Designing a minibinder against the recombinase XerD

The target is XerD from Enterobacterales, a tyrosine recombinase that helps separate bacterial chromosomes after replication. The sequence used here may cover just one domain.

Target sequence: MTHLTTPEIELLLNSLNKEEKKLALLCLSTGARWGEAESLAAQQVLKGRVIFLNTKNGDQRIVPISDKLEKEIRGKKKMGKLFNVDYINFCKILHVVKPDLPKGQATHVLRHTFASHFMMNGGNIIALQQILGHTSIIQTMVYAHLAPDYLQHAITLNPLKGEIEVE

Starting design, a 75-residue minibinder: MSREELRRRLLELAEQEPAAAKLIAYAEQQGLEMTDDEIEQLESIIAAKDDEDFEDDLENYEKHLKKRAAAQKAQ

Modelled complex:
């Protein structure tokens, strides 16, 4: 089991301090990696979106966010780092909340949780690839099995849209 | 946990993975006594060294140690 259920998410958020909770909310809402979230600056949170930068090659990806999340993580801050979070303490709390976490999946479980719920909620896997910043769809395909059964959509997503009368 | 147990675990990590050896040496150089939680987290990272996130985990851990070292010097 590589992602958090809704009850586990609630327990986690209730176990975190204020700064840790903001960082967790960001990761759960955008699929951000720990390092991206931990280093996030107010300047990277534009109205309605977060810009994640790849410092190694200068590439960026943009993830839309709600006004509610934007207010929670940035508020009125205009410059500087958004969160001050202790990495070890955060990892410790994650393991308390979910003791069966596979080794090496501590802070990455939030990104996996975002991706898993995105797919379970009927999200488009190509959109997920863009949100996670995966260069190959193969990386994203690990989440594909969580998608709902879309086969019944063939009834309406054809050129006739489920109709047989052309007039 | 005893200091002997902690030392044994650190030596095993250093022998297992050069990246772990570098982090442990850095902590020693900075006069940081690694906590039980820090050792457990490092063990968890090394156990998953084939994971796609391994390099990111090492970077996050290193940043943590650097932050601790900076805080210690400020006092």
């Amino acid at each position: 089991m590589t992602h958090l259920t809704t009850p586990e998410i609630e327990l986690l958020l209730n176990s975190l301090n204020k700064e840790e909770k903001k960082l967790a909310l960001l990761c759960l809402s955008t699929g951000a990696r720990w390092g991206e979230a931990e280093s996030l600056a107010a300047q990277q949170v534009l109205k309605g979106r977060v810009i994640f930068l790849n410092t190694k090659n200068g590439d960026q990806r943009i993830v839309p966010i709600s006004d509610k999340l934007e207010k929670e993580i940035r508020g009125k801050k205009k410059m500087g780092k958004l969160f001050n979070v202790d990495y070890i303490n955060f990892c410790k709390i994650l393991h308390v909340v979910k003791p069966d976490l596979p080794k090496g999946q501590a802070t990455h479980v939030l990104r996996h949780t975002f991706a898993s719920h995105f797919m379970m909620n009927g999200g488009n896997i190509i959109a997920l690839q863009q949100i996670l910043g995966h260069t190959s769809i193969i990386q994203t395909m690990v989440y594909a099995h969580l998608a709902p059964d879309y086969l019944q959509h063939a009834i309406t997503l054809n050129p006739l849209k489920g109709e047989i009368e052309v007039e | 946990m005893s200091r002997e147990e902690l030392r044994r675990r650190l030596l095993e990590l250093a022998e297992q993975e050069p990246a772990a050896a570098k982090l442990i040496a850095y902590a020693e150089q900075q006069g940081l006594e690694m906590t039980d939680d820090e050792i457990e987290q490092l063990e968890s990272i090394i156990a998953a060294k084939d994971d796609e996130d391994f390099e990111d985990d090492l970077e996050n851990y290193e940043k943590h140690l650097k932050k601790r070292a900076a805080a210690q010097k400020a006092q």

The site on XerD includes the helical residues Trp34, Glu38, Tyr87, Ile88, Cys91, Lys92, His95, His108 and His112, along with Arg33, Lys56 and the Lys103 to Ala106 stretch in loops. The binder meets it with its third and fourth helices.

All structures here are predicted, and every verdict on binding is computed from them rather than measured. Each mutant carries one or two swaps in the binder and is compared with the working design, the best one so far.

1. Is S44D a predicted upgrade over the starting design? Yes, it's an upgrade. The binder's Ser44, in helix 3, hydrogen-bonds to the backbone of the target's Gly104. Aspartate keeps that bonding and also rests against the target's Lys103. A short, acidic side chain plausibly suits a spot beside a lysine, although no salt bridge is modelled. This mutant becomes the working design.

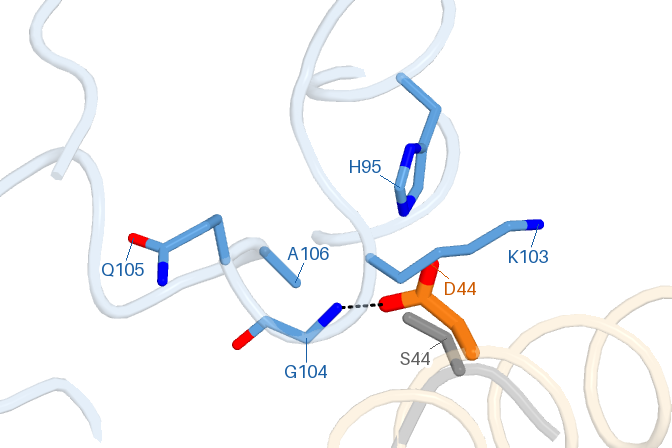
S44D with the target's His95 and Lys103 to Ala106, showing the old side chain in gray, the new one in orange and target residues in blue. The close-ups each come from a single predicted structure, whose polar contacts are dashed; only those that persist from model to model count as bonds in the text.

2. How would A48G/D57N change the modelled interaction with XerD? It would strengthen it. Binder position 48 only grazes the target, before and after. In helix 4, Asp57 bonds to and lies against the target's His108, whereas Asn57 hydrogen-bonds to the Gly104 backbone, perhaps because an amide can donate a hydrogen bond where a carboxylate cannot. The binder's Asp53 gains a bond to the target's His112 and its Asp56 settles against His108, while its Gln41 lets go of the target's Tyr87. The swaps share the credit, and both are kept.

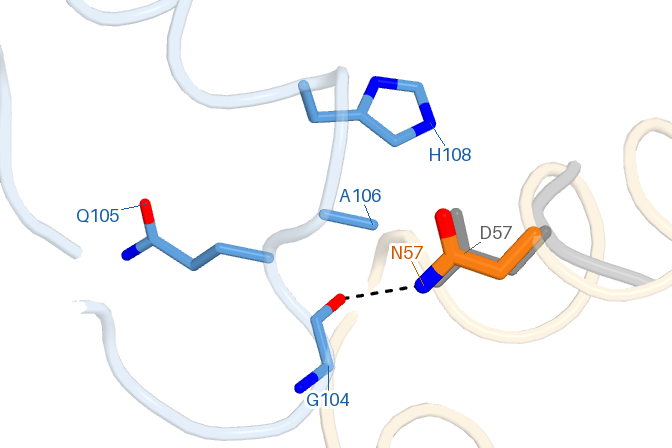
D57N with the target's Gly104, Gln105, Ala106 and His108.

3. Relative to the working design, would D56Q/Y61L be expected to raise or lower binding? Lower it sharply, most likely. Both positions lie in helix 4. Neutral Gln56 still touches the target's His108 but gives up the salt bridge that Asp56 makes with Arg33. The binder's Tyr61 covers the target's Tyr87 and Ile88, while the smaller leucine reaches only Tyr87. Either loss could explain the drop, and neither swap is kept.

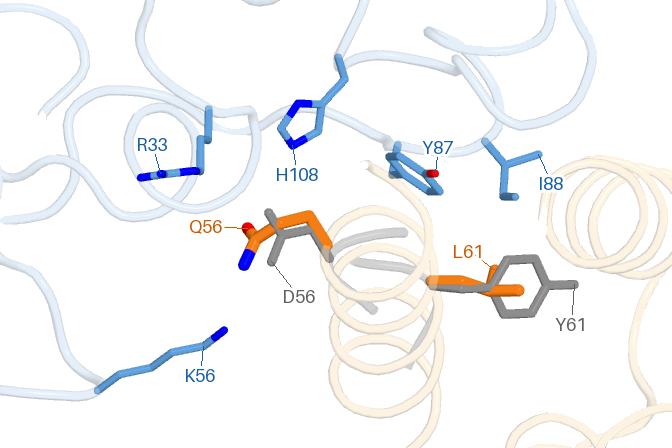
D56Q/Y61L with the target's Arg33, Lys56, Tyr87, Ile88 and His108.

4. Is N60S/H64S good or bad for predicted binding? Very bad. In helix 4, Asn60 sits against the target's Trp34 and Tyr87, and His64 against Tyr87 and Ile88. The serines add hydrogen bonds to Trp34, Asp86 and the backbone of Tyr87 and Ile88, but the binder shifts. Despite new contacts elsewhere, its Asp56 loses the target's Arg33 and His108, and its Asp53 loses the bond to His112. Extra hydrogen bonds apparently do not make up for the altered fit, so the working design stands.

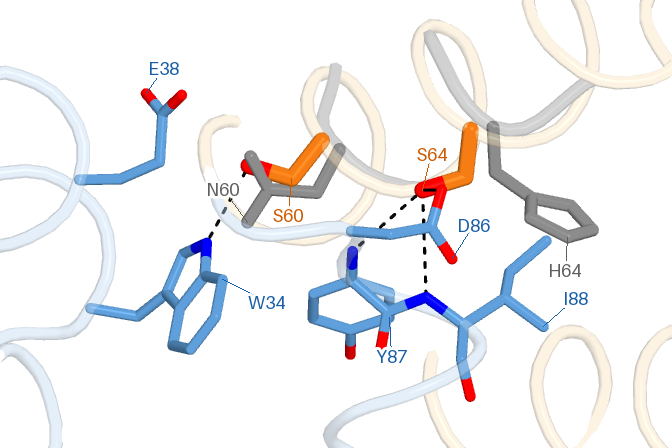
N60S/H64S with the target's Trp34, Glu38, Asp86, Tyr87 and Ile88, the old binder laid onto the new pose.

5. Does E59D hurt or help binding in the prediction? Neither. Glu59, in helix 4, only brushes the target's Lys56, and aspartate does the same. Shortening a marginal side chain while keeping its charge seems to matter little. Glu59 stays.

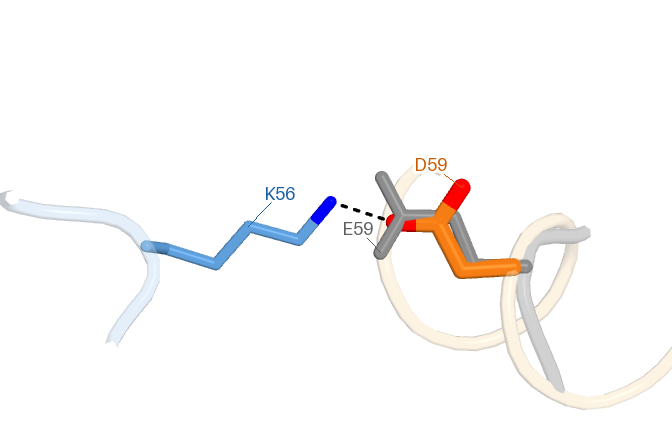
E59D with the target's Lys56.

6. Is Q41K/D53S a predicted upgrade over the working design? No, it's a steep downgrade. The binder's Gln41, in helix 3, lies against the target's Ile88 and Cys91 and hydrogen-bonds to His95. Its Asp53, in helix 4, touches His108 and bonds to His112. The mutant cannot be placed reliably on XerD, so its contacts are unknown. Lysine may be a poor match for the partly nonpolar surroundings of position 41, but this pair alone cannot show that. It is set aside.

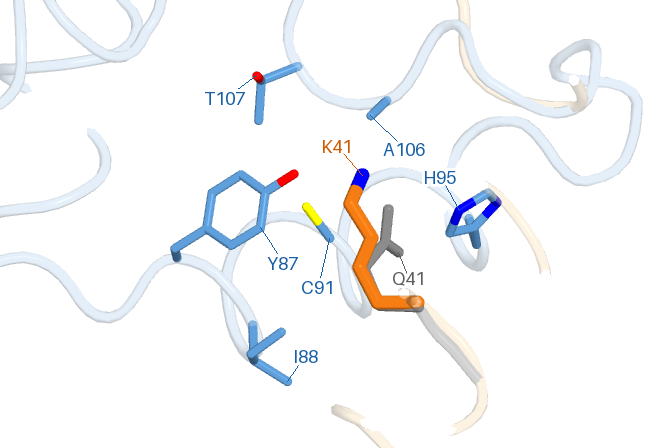
Q41K with the target's Tyr87, Ile88, Cys91 and His95, the mutant laid onto the earlier design's pose.

7. How would E55S/N60H change the modelled interaction? It would weaken it. Binder position 55, in helix 4, has no lasting contact with either side chain. His60 lies against the target's Trp34 and Tyr87 just as Asn60 does, yet the binder's Asp53 loses its bond to His112 and its Asp56 loses the bridge to Arg33. Both mutants that replace Asn60 lose these links, which hints that asparagine helps seat the helix, though each carries a second swap. The working design is unchanged.

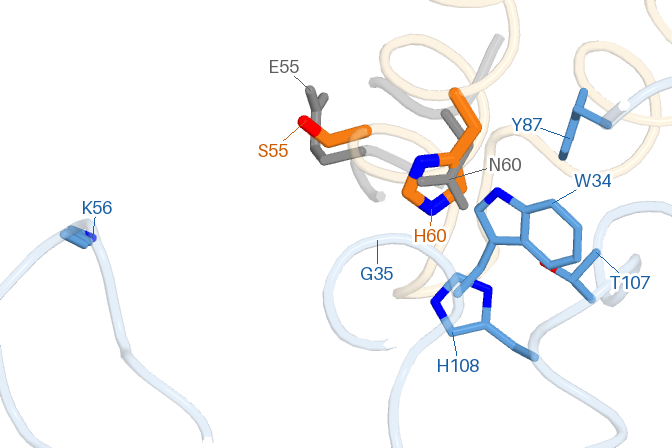
E55S/N60H with the target's Trp34, Gly35, Lys56, Tyr87, Thr107 and His108.

8. Would E52Q be expected to raise or lower binding? Lower it by a lot, most likely. Glu52, in the binder's loop before helix 4, just skims the target's His112, and glutamine skims His112 and Met1. These contacts do not explain the result. The negative charge may matter at longer range or help shape the loop. Glu52 stays.

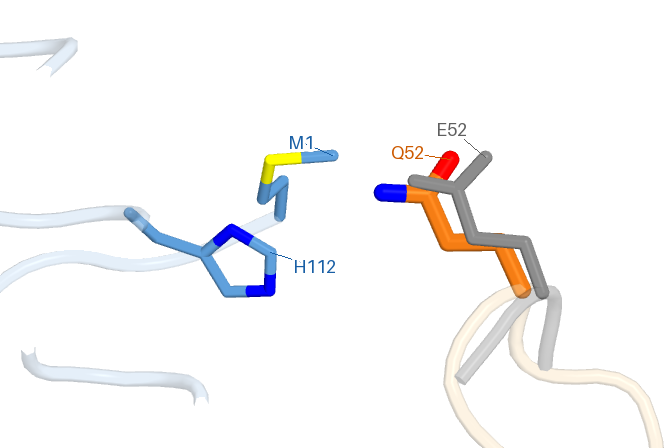
E52Q with the target's Met1 and His112.

9. Is D44Q/A47G good or bad for predicted binding? Very bad. The binder's Asp44 and Ala47 both lean on the target's Lys103 from helix 3, and Asp44 also bonds to the Gly104 backbone. No trustworthy pose emerges for the mutant. Glutamine is longer and uncharged, while glycine removes a methyl group and tends to loosen helices, so either could upset the hold on this target loop. Neither is adopted.

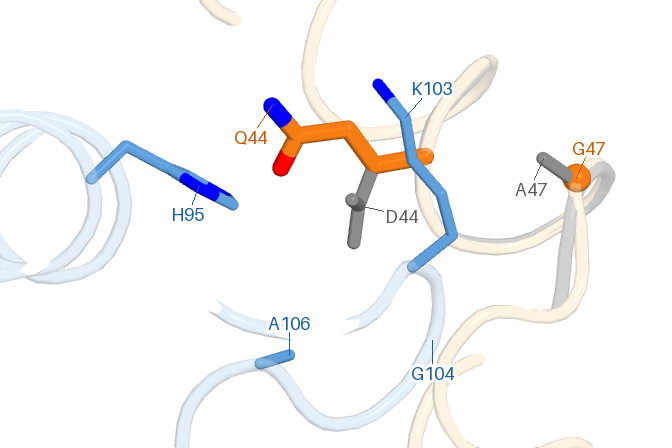
D44Q/A47G with the target's His95, Lys103, Gly104 and Ala106, the mutant laid onto the earlier design's pose.

10. Does D37A/D53F hurt or help the computed binding? Neither. In helix 3, Asp37 forms a salt bridge with the target's Lys92, whereas alanine merely brushes Ile88. Phe53 trades the hydrogen bond to the target's His112 for packing on Gln105, and still touches His108. Either the lost polar links are dispensable or the ring's packing offsets them. The working design stands.

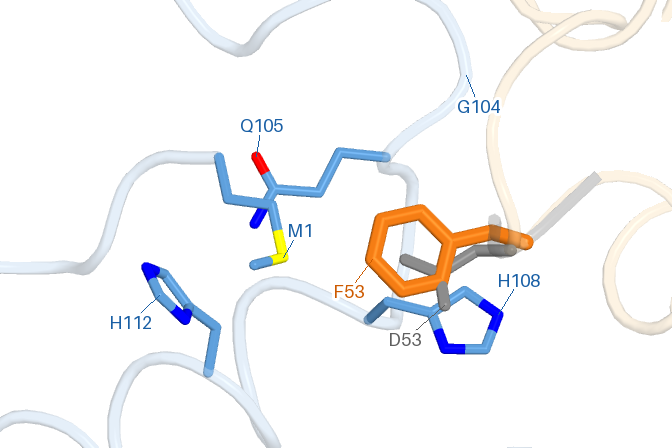
D53F with the target's Met1, Gly104, Gln105, His108 and His112.

11. Is A47D/H64V a predicted upgrade? No, it's a downgrade. Asp47 keeps alanine's contact with the target's Lys103 and adds a salt bridge, and Val64 touches Tyr87 and Ile88 as histidine does. However, the binder's Tyr61 comes off Tyr87, and its Lys67 loses a hydrogen bond to the backbone of the target's Val85. Valine is smaller and less suited to a helix, so it may unsettle this end of helix 4, but its effect is not isolated. Both swaps are dropped.

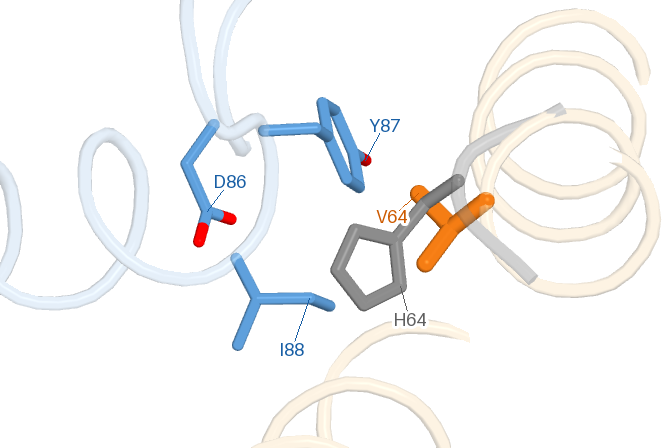
H64V with the target's Asp86, Tyr87 and Ile88.

12. How would E38Y change the modelled interaction? It would weaken it. The binder's Glu38, in helix 3, rests on the target's Ile88, and tyrosine does too, without gaining another partner. A ring might seem the better neighbour for isoleucine, and the contacts leave the decline unexplained. The glutamate stays.

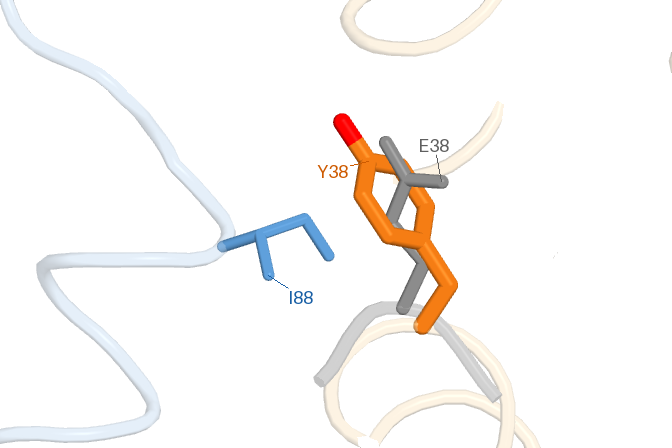
E38Y with the target's Ile88.

13. Relative to the working design, would D53S/K63R be expected to raise or lower binding? Raise it, most likely. Ser53 gives up the bond to the target's His112, stays against His108 and hydrogen-bonds to the Gly104 backbone. Further along helix 4, Lys63 hardly reaches the target's Gly35, while arginine, with its broad charged tip, forms a salt bridge with the target's Glu38. The binder's Asp56 leaves His108, and its Lys67 no longer sits near the like-charged Lys81 of the target. Either swap may contribute, and both enter the working design. Since Ser53 is accommodated here, Q41K becomes the likelier cause of the drop in mutant 6.

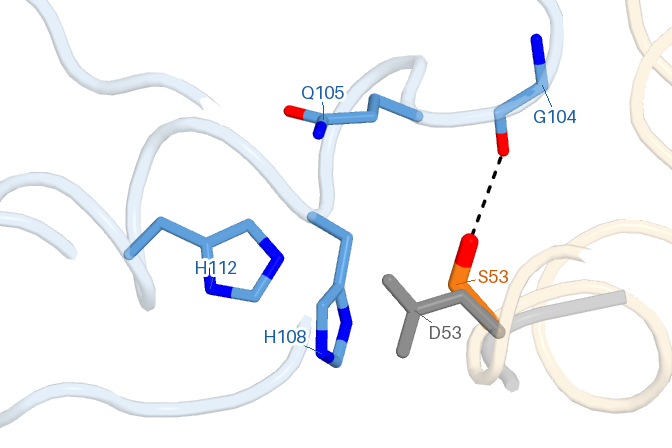
D53S with the target's Gly104, Gln105, His108 and His112.

14. Is Q41E/Y61L good or bad for predicted binding? Bad. Glu41 still lies against the target's Ile88 and Cys91 but lacks glutamine's hydrogen bond to His95. Leu61 makes only glancing contact with Tyr87 and Ile88, which tyrosine covers. Both mutants with Leu61 decline, as do both with a charge at position 41. That suggests a preference for tyrosine and glutamine, although none of these swaps is tested alone. The pair is not kept.

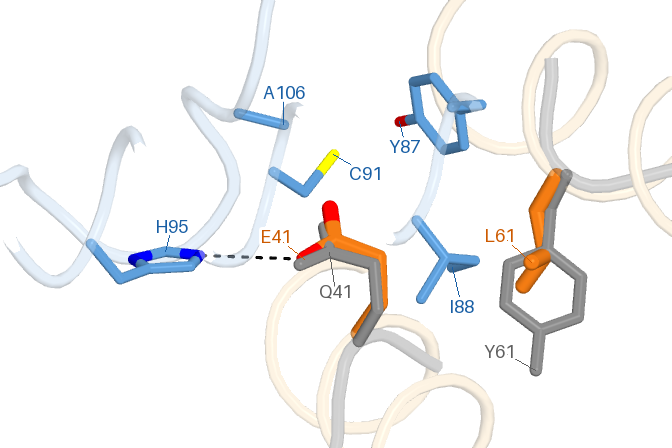
Q41E/Y61L with the target's Tyr87, Ile88, Cys91, His95 and Ala106.

15. Does E52S/D56H hurt or help binding in the prediction? It hurts badly. The binder's Glu52 lightly touches the target's His108 and His112, and its Asp56 pairs with Arg33. Without these acids, the prediction finds no dependable placement. This fits the large drops with E52Q and D56Q/Y61L and suggests that negative charge matters in this region. Both acids stay.

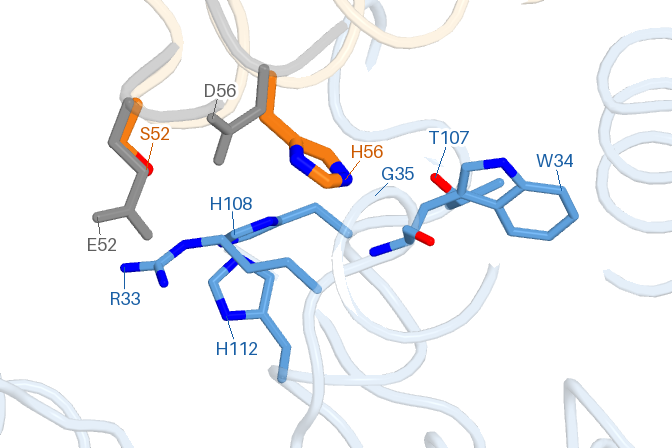
E52S/D56H with the target's Arg33, Trp34, His108 and His112, the mutant laid onto the earlier design's pose.

16. Is N57Y/K67H a predicted upgrade over the working design? No, it's a large downgrade. The binder's Asn57 bonds to the target's Gly104 backbone, while its Lys67, late in helix 4, forms a salt bridge with the target's Glu38 and bonds to the Val85 backbone. The mutant's position on XerD is uncertain. Tyrosine may crowd the target loop, and histidine has neither lysine's reach nor its steady charge. Neither swap is carried forward.

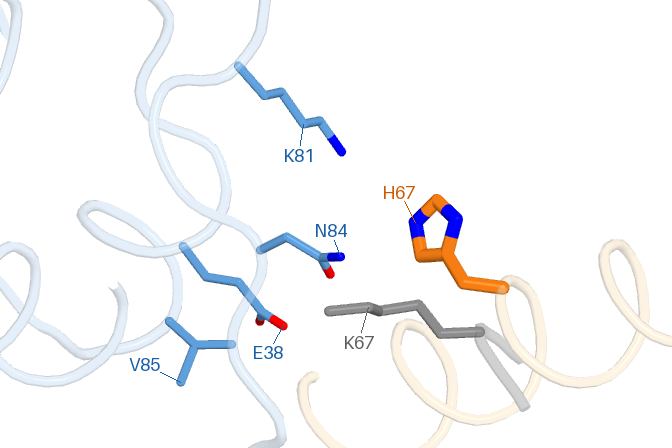
K67H with the target's Glu38, Lys81, Asn84 and Val85, the mutant laid onto the earlier design's pose.

17. How would D44Q/N57F change the modelled interaction? It would weaken it greatly. The binder's Asp44 and Asn57 hold the target's Gly104 backbone from different helices, and with both replaced no convincing pose appears. Glutamine is longer than aspartate, and phenylalanine cannot make asparagine's hydrogen bond. Every mutant with Gln44 or a ring at 57 fares this way, which suggests limited room around the loop, though always with a second swap present. The working design stands.

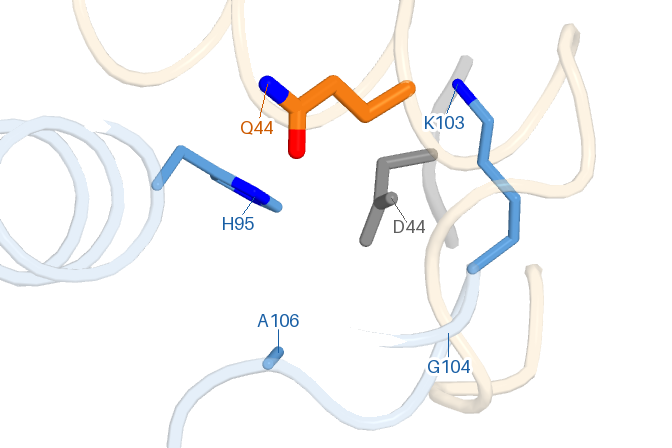
D44Q with the target's His95, Lys103, Gly104 and Ala106, the mutant laid onto the earlier design's pose.

The best design overall is mutant 13, which carries S44D/A48G/D53S/D57N/K63R. It is predicted to bind far better than the starting design, and its interface is modelled with confidence.

Final sequence: MSREELRRRLLELAEQEPAAAKLIAYAEQQGLEMTDDEIEQLEDIIAGKDDESFEDNLENYERHLKKRAAAQKAQ

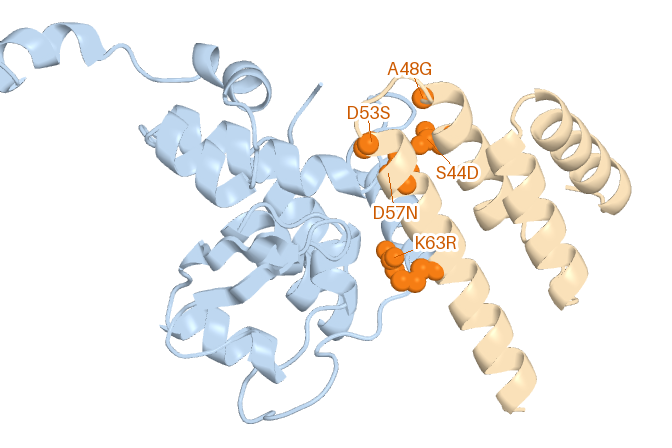
The whole final complex, with the target in pale blue, the binder in pale orange and side chains that differ from the start as orange spheres.

What does XerD want from a binder? Around the target's Lys103 and Gly104, the predictions favor short polar side chains that can bond to the loop's backbone: Asp44, Ser53 and Asn57 of the binder. Over the target's Trp34, Tyr87 and Ile88, they favor Asn60 and the rings of Tyr61 and His64, with a neutral Gln41 reaching His95. They also favor complementary charges, with the binder's Asp56 facing the target's Arg33 and its Arg63 and Lys67 facing the target's Glu38. The binder's Glu52 and Glu38 are worth keeping too, for reasons the contacts do not reveal.

The predictions disfavor removing the acids at binder positions 52 and 56, adding bulk at 44 or 57, placing a charge at 41, replacing Asn60, and shrinking 61 or 64. Positions 37, 53 and 59 appear more forgiving. Most of these preferences are inferred from paired swaps, so they are firmest for Asp44, Glu52 and Glu38, where a single swap makes the difference.